# Mutating a minibinder against a Clostridium DUF4183 protein

The target was a DUF4183 domain-containing protein from Clostridium.

Target sequence: MSKICNMAMLGDQCDSANIDTNRCCRLFIRKFSFFEGEGAGNCGEDILPRAGNDIGFSIVFGNYGEVPYNPGNNPTVRDRLVVPSGLSLRVEDLSRESGYELYSQELGRALVVGDVLTSGTYNFTVTKGGKNNFIIGPNSVVGISMLFRIL

Starting minibinder: MDPLDELINIIRAYRKSGGDKKLLTKNLDEWAEKNKGKKEEATKNLRAVVQFIKDMARKIDKPEEYKKLLKIIEKFAKKYGMEEAMEDYDN

The two are predicted to dock like this:
């Protein structure tokens, strides 16, 4: 029972009030990007990225709740990167807490600095200590940043 | 709105304004006040954004604008007791 219920009665009339005692996970995930020429123009306009320029992505996820999230047998966090035809991206940096990696189904291993991603779709799972079904603890925020150079 | 989304919007507004430092400082102060009851998670959200900005500042041709942004954020973090947000991930 997740509610403390109190009901008052007068004859055949009644009224009740409830206090919710549920504690739950409150999951979130966000992705954002920056690129080298963003806002760099004379009036704060963008300078569109081209070969030789850097672009970045960040995945931020977590649990604002008091109850841990257990994904069971499912991957905890998945990510998908599409590299358009005619482009390649070289991994210039990966910034994350120790033990977190981006495992690529296409590469069959974790992404590392220096990897070149040719055109195509890359399906990542985040792993923690080598496991893709890690628990997201309460009051947790995890960031993983990827920096690429357009080739 | 999610605190991380609000923070991202604040950074984007600063960049779109051509680097309006007064706008950035005002919006960060308001964000900190909104999140004062949840400072630990707000600090972790800020840390994720700071790390991304540091990566860009380290790797791109014109890092000065990102370095200016980081200096403002560092002052903000000190003001609100969120200094941990400026710490690098240990990779």
């Amino acid at each position: 029972m997740s509610k403390i219920c109190n009901m008052a009665m007068l004859g055949d009339q009644c009224d009740s009030a409830n206090i919710d005692t549920n504690r739950c996970c409150r999951l979130f995930i966000r992705k954002f990007s920056f690129f080298e020429g963003e806002g760099a123009g004379n009036c704060g306009e963008d300078i569109l990225p081209r070969a030789g320029n850097d672009i970045g992505f960040s995945i931020v996820f977590g649990n604002y709740g008091e109850v841990p999230y257990n994904p069971g047998n499912n991957p905890t966090v998945r990510d998908r990167l599409v590299v358009p035809s005619g482009l390649s991206l070289r991994v210039e940096d990966l910034s994350r807490e120790s033990g977190y990696e981006l495992y690529s189904q296409e590469l069959g291993r974790a992404l590392v600095v220096g990897d070149v991603l040719t055109s195509g779709t890359y399906n990542f799972t985040v792993t923690k200590g080598g496991k893709n079904n890690f628990i997201i603890g309460p009051n947790s925020v995890v960031g993983i940043s990827m920096l690429f150079r357009i080739l | 709105m999610d605190p991380l989304d609000e923070l991202i919007n604040i950074i984007r507004a600063y960049r779109k304004s051509g680097g309006d430092k007064k706008l950035l400082t005002k919006n960060l102060d308001e964000w900190a006040e909104k999140n004062k009851g949840k400072k630990e998670e707000a600090t972790k959200n800020l840390r994720a954004v700071v790390q991304f900005i540091k990566d860009m500042a380290r790797k791109i041709d014109k890092p000065e604008e990102y370095k200016k942004l980081l200096k403002i954020i560092e002052k903000f973090a000190k003001k609100y007791g969120m200094e941990e947000a400026m710490e690098d991930y240990d990779n």

Every structure and binding outcome here was a computed prediction, and none came from an experiment.

1. The first variant, D55M, scored below the starting design, which remained the incumbent, the design to beat. Asp55, in the binder's third helix, had hydrogen-bonded to target Ser95 while lying near the like charge of target Asp93. Methionine removed both the repulsion and the hydrogen-bonding carboxylate, but the variant could not be placed reliably on the target, leaving the cause open.

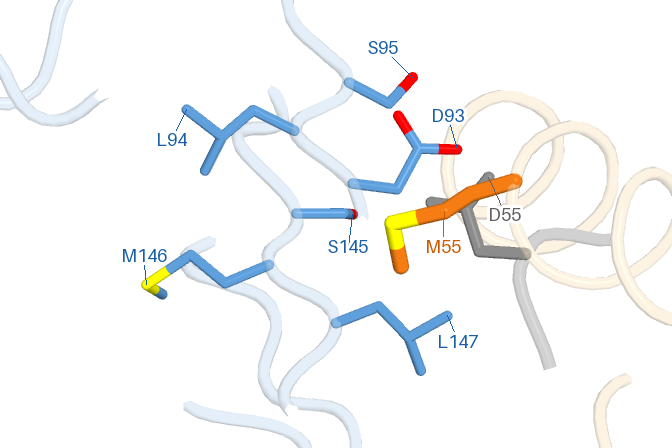
D55M near target Asp93, Ser95 and Leu147, with the old side chain gray, the new one orange and target residues blue. Each close-up shows one of several predicted models, with close polar atoms joined by dashes; only those that persist from model to model count as bonds in the text.

2. F52H+D61K was a better predicted binder and became the incumbent. In the third helix, His52 kept the phenylalanine's packing against target Phe32, Ser33, Phe34, Gly56 and Phe57, and turned a packing contact with target Ser58 into a hydrogen bond. In the following loop, Asp61 had sat near the negative charge of target Glu36, whereas Lys61 hydrogen-bonded to that residue through its own backbone. The polar ring, the relief of repulsion or both may have helped.

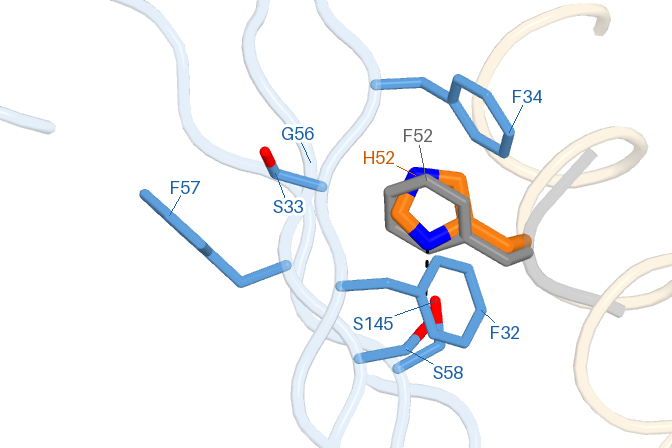
F52H beside target Phe32, Phe34 and Ser58.

3. D90L, in the binder's tail, scored far below the incumbent. Asp90 had only grazed target Arg96, Glu97 and Ser98, and the leucine variant had no dependable placement. Such faint contacts did not explain so large a drop.

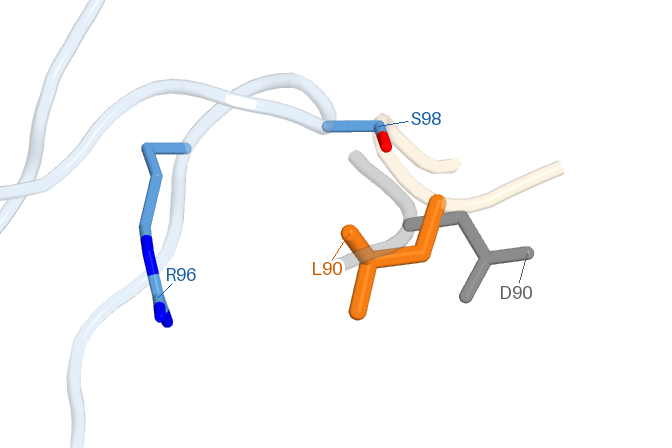
D90L with target Arg96 and Ser98.

4. M56A+N91S made a much poorer predicted binder. Met56 had reached from the third helix to target Phe35 and Leu147, while the short Ala56 met only target Phe34. At the binder's end, Ser91 lost the asparagine's contact with target Arg96, and binder Arg12 also lost its bonds to target Ser33 and Glu38. Reduced hydrophobic packing was a plausible cause, though neither mutation was tested alone.

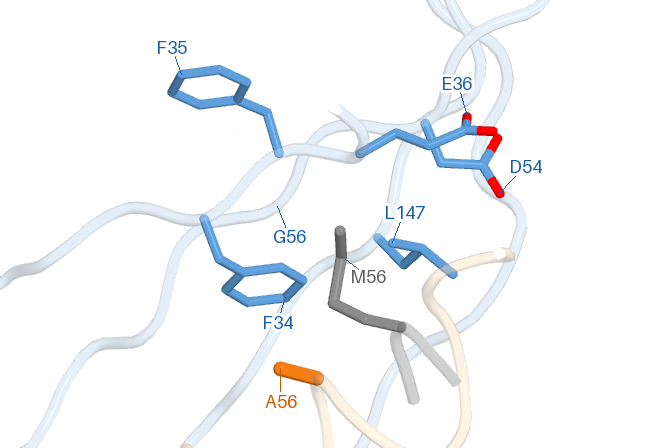
M56A among target Phe34, Phe35 and Leu147.

5. With Y89H+N91R, the design scored far below the incumbent. Tyr89, in the tail, had lain against target Ser95, Arg96, Glu97 and Gly143, and the smaller histidine kept only Arg96 and Glu97. Binder Arg91 traded packing against target Arg96 for a salt bridge to target Asp93. That new charge pair apparently could not make up for what was lost.

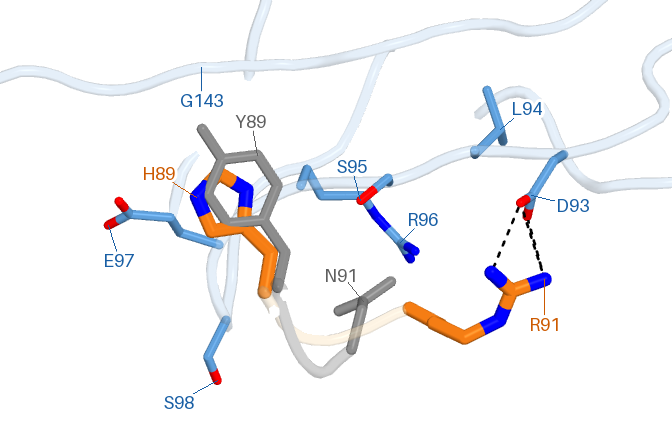
Y89H+N91R with target Asp93, Ser95, Arg96, Glu97 and Gly143.

6. The pair E41K+H52F, both in the third helix, gave a far poorer predicted binder. Lys41 still rested on target Tyr64 and added a hydrogen bond to its backbone, while the restored Phe52 gave up the hydrogen bond to target Ser58. Binder Gln51, Asp55 and Met56 lost contacts too. The result fitted a preference for histidine at 52, but the charge reversal at 41 could also have been responsible.

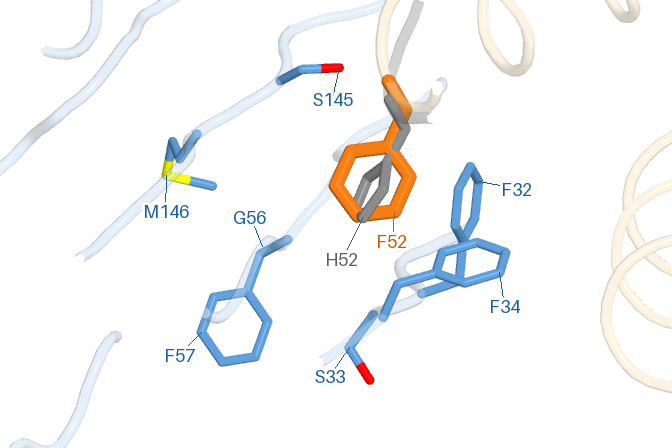
H52F against target Phe32, Phe34, Gly56 and Phe57.

7. K61F+Y89W scored far below the incumbent. The backbone of binder Lys61 had bonded to target Glu36, and binder Tyr89 had fitted against the target's Ser95 to Glu97 stretch and Gly143. Two bulky aromatic replacements in these loops may have been hard to accommodate, but the predicted complex was too uncertain to tell.

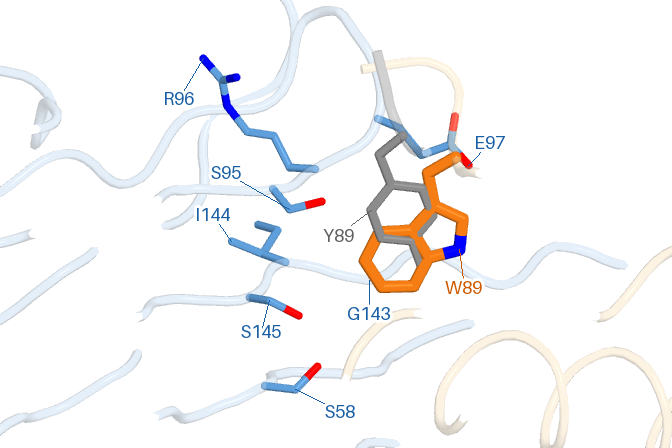
Y89W near target Ser95, Arg96, Glu97 and Gly143.

8. V49W+K59Y, in the third helix, was a much poorer predicted binder. Val49 had just brushed target Phe32, while Lys59 had lain against target Leu147 and made hydrogen bonds with target Glu92 and Arg149. No trustworthy arrangement emerged for the variant, so crowding by the new rings remained only a guess.

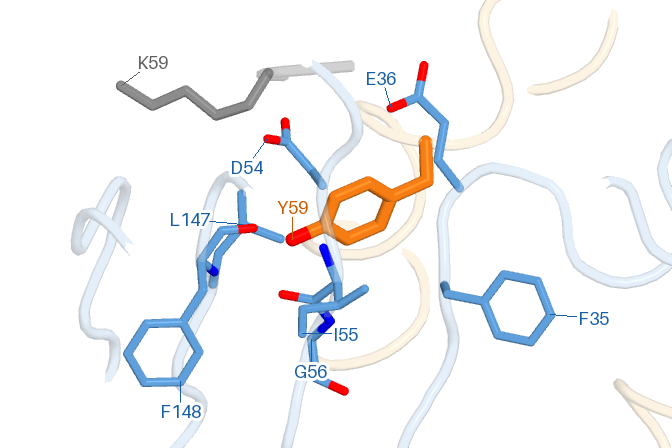
K59Y, laid onto the earlier design's pose, with target Phe35, Asp54 and Leu147.

9. The single mutation K59F scored far below the incumbent. Phenylalanine retained the contact with target Leu147, but the lysine's hydrogen bond to the backbone of target Glu92 disappeared, as did the bond from the binder backbone to target Arg149. In this background, hydrophobic contact alone seemed a poor substitute for a flexible chain with a charged tip.

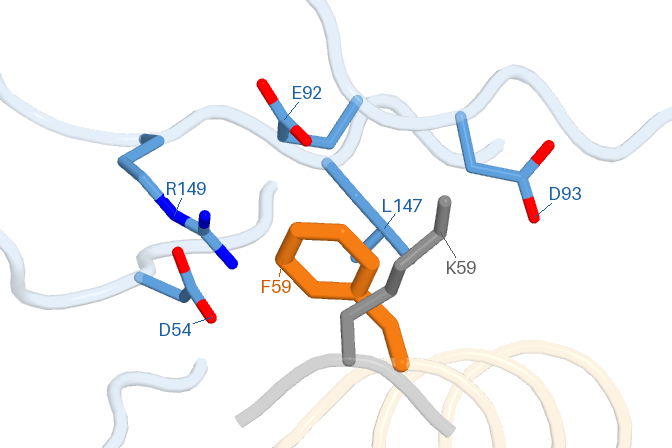
K59F beside target Glu92, Leu147 and Arg149.

10. Y89F scored about level with the incumbent and was not adopted. Phe89 covered the same target residues as the tyrosine: Ser95, Arg96, Glu97 and Gly143. A few contacts came and went elsewhere, but the tie suggested that the hydroxyl was dispensable here as long as the six-membered ring stayed.

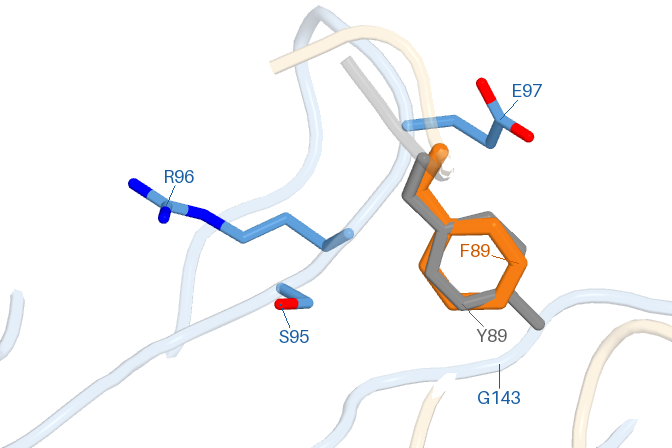
Y89F against target Ser95, Arg96, Glu97 and Gly143.

11. A48E+K62I produced a far poorer predicted binder. Ala48, in the third helix, had sat against target Val60, whereas loop residue Lys62 had hardly reached target Glu36. Pressing a larger, charged side chain against valine could have been costly, although the variant's position on the target was unresolved and the isoleucine could not be ruled out.

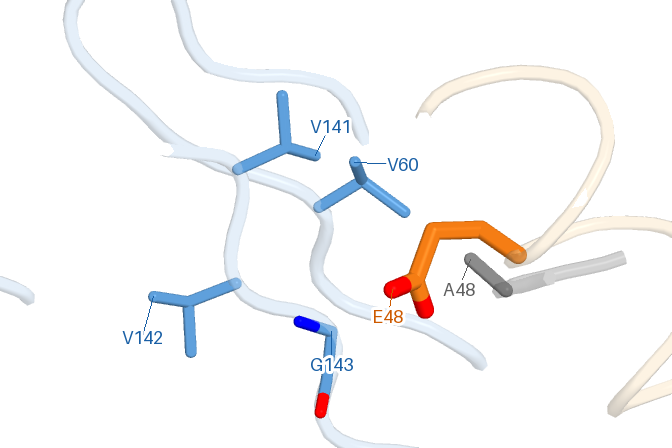
A48E near target Val60, Val141 and Gly143.

12. I60L+N91W scored far below the incumbent. In the loop after the third helix, Leu60 kept the isoleucine's contact with target Glu36 but not with Asp54, and the flanking binder residues Lys59 and Lys61 lost backbone hydrogen bonds to the target. In the tail, Trp91 lay on target Ser95, where the asparagine had touched Arg96. Either the disturbed loop or the bulkier tail might have accounted for the fall.

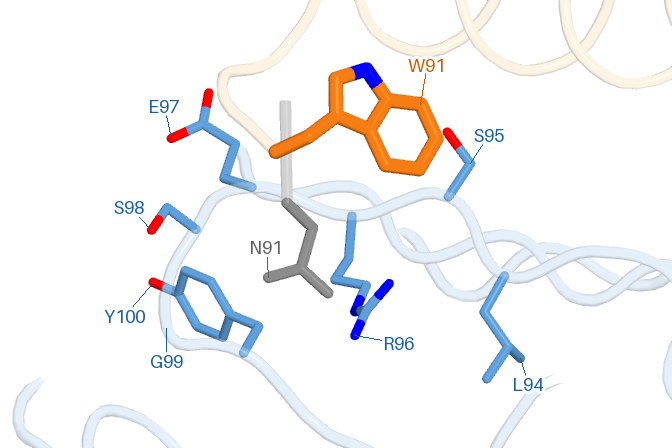
N91W alongside target Ser95, Arg96 and Ser98.

13. K44L alone made a much poorer predicted binder. Both side chains reached from the third helix to target Val141, but only lysine could hydrogen-bond to the backbone of target Asn139. Contacts farther along the helix, at binder His52, Met56 and Lys59, were also lost, suggesting that the lysine's amino group helped seat the helix.

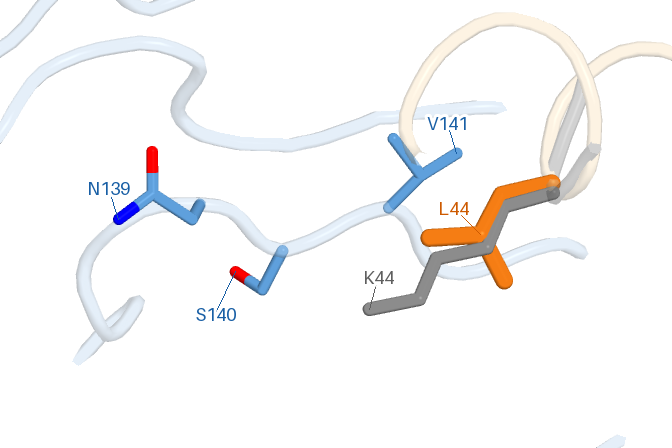
K44L with target Asn139, Ser140 and Val141.

14. K16S+H52Y scored far below the incumbent. Lys16, in the first helix, had formed a salt bridge with target Asp46, which serine could not reproduce. Tyrosine may also have been too long for the site where binder His52 bonded to target Ser58. Without a reliable model of the complex, both explanations stayed tentative.

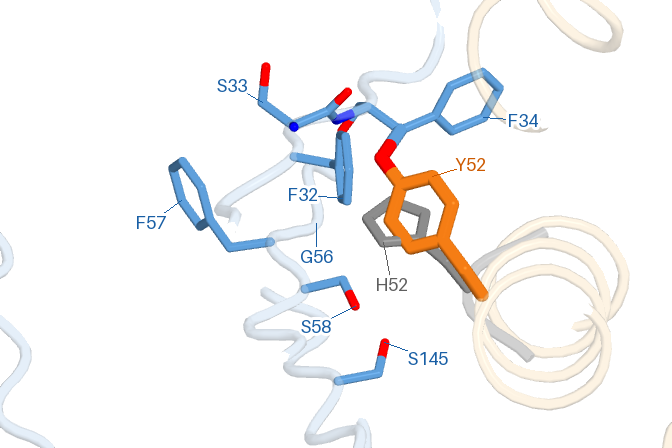
H52Y among target Phe32, Phe34 and Ser58.

15. D55M, now made on the design carrying F52H+D61K, was a far better predicted binder and took over as the incumbent. Asp55 had hydrogen-bonded to target Ser95 and Ser145, but close to the negative Asp93. Met55 shed that repulsion and spread across target Asp93, Ser145, Met146 and Leu147. This apparently outweighed the lost hydrogen bonds, including those from binder Lys59 to target Glu92 and Arg149. The same mutation had hurt the starting design, so its value depended on one or both of the earlier changes, which perhaps positioned the helix to suit methionine.

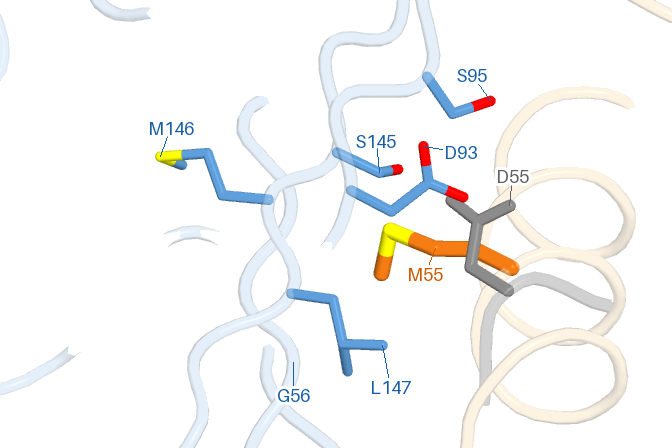
D55M beside target Asp93, Ser145, Met146 and Leu147.

16. R12K+I60G scored above that incumbent and replaced it. In the first helix, Lys12 preserved the arginine's hydrogen bond to the backbone of target Ser33 and its salt bridge to Glu38, and added packing against target Phe34 and Glu38. Nearby, binder Arg15 made new contacts with target Phe34, Phe35 and Glu38. Gly60 surrendered the isoleucine's packing against target Glu36 and Asp54, but may have let the loop settle differently. The two contributions could not be separated.

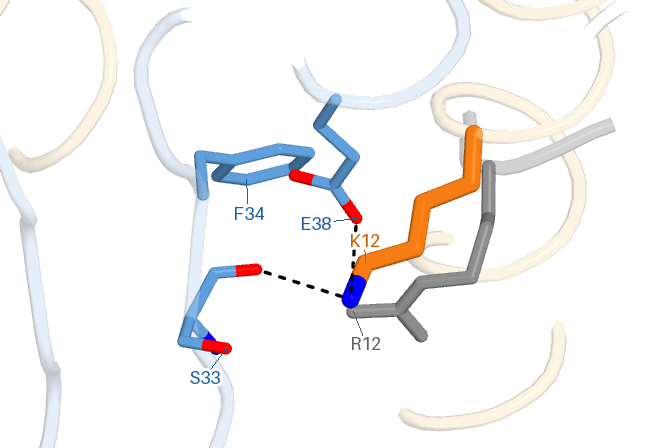
R12K with target Ser33, Phe34 and Glu38.

17. K61N+D90R was a far poorer predicted binder. By now, binder Lys61 lay against target Arg149 and hydrogen-bonded with target Gly52 and Asp54, while binder Asp90 bonded with target Glu97 and Ser98. Each mutation removed a pairing of like charges, with target Arg149 and Glu97 respectively, yet no convincing complex resulted. One or both original residues may have contributed more through their contacts than they cost in repulsion.

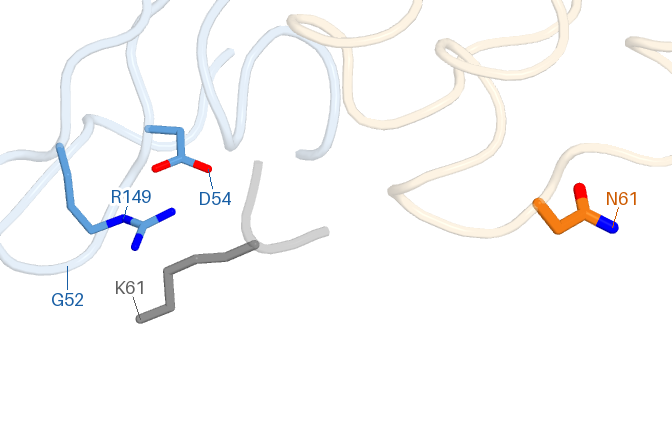
K61N, laid onto the earlier design's pose, with target Gly52, Asp54 and Arg149.

18. I8V+K16S, in the first helix, scored roughly even with the incumbent, which was retained. Val8 touched target Phe32 and Phe34 just as isoleucine had. Lys16 had only skimmed target Gly39 and Gly44 in this background, and Ser16 gained packing and a hydrogen bond to the Gly44 backbone. The added contacts brought the pair no clear advantage.

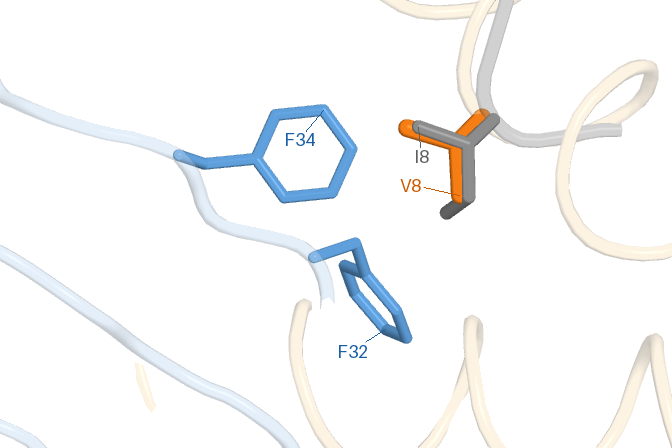
I8V against target Phe32 and Phe34.

The best design was variant 16, carrying R12K+F52H+D55M+I60G+D61K. It was a far better predicted binder than the start, and its interface was modelled with confidence.

Final sequence: MDPLDELINIIKAYRKSGGDKKLLTKNLDEWAEKNKGKKEEATKNLRAVVQHIKMMARKGKKPEEYKKLLKIIEKFAKKYGMEEAMEDYDN

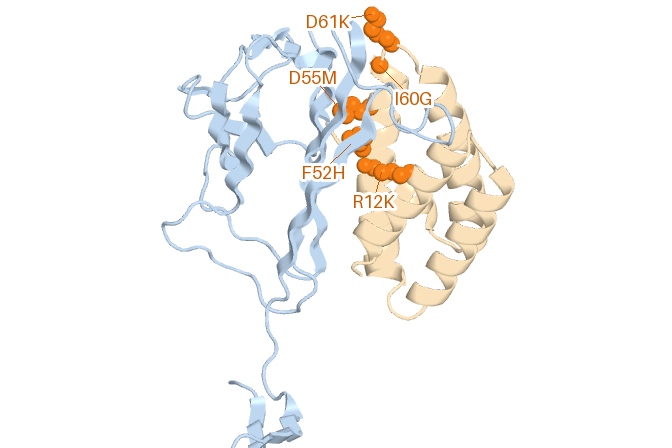
The whole final complex, with the target pale blue, the binder pale orange and side chains that differ from the start as orange spheres.

Taken together, the predictions favored a binder that laid its first and third helices across the target's strands, with close packing surrounded by polar contacts. At the center, they favored His52, a ring able to pack against target Phe32 and Phe34 while bonding to Ser58. Once His52 and Lys61 were present, they strongly favored uncharged, flexible Met55 over aspartate beside target Asp93 and Leu147. The best design also kept small Ala48 against target Val60, long Met56 against target Leu147, and a branched hydrophobic residue at 8 against the target's phenylalanines.

Around that center, the predictions favored lysine over the hydrophobic replacements tried at binder positions 44 and 59, and either tyrosine or phenylalanine at 89. Complementary charges lined the final interface: binder Lys12 and Arg15 met target Glu38, binder Arg47 and Arg58 met target Glu97 and Asp93, and binder Asp2 and Asp5 met target Arg30, though most of these were never varied. The favored loop carried Gly60 and Lys61, each introduced alongside another mutation.

The clearest things to avoid were K44L, K59F and D90L, each of which alone exchanged a charged residue for a hydrophobic one. Glutamate at binder position 48, alanine at 56, tyrosine at 52, histidine at 89 and tryptophan at 49, 89 or 91 were also disfavored, but only on the evidence of paired mutations.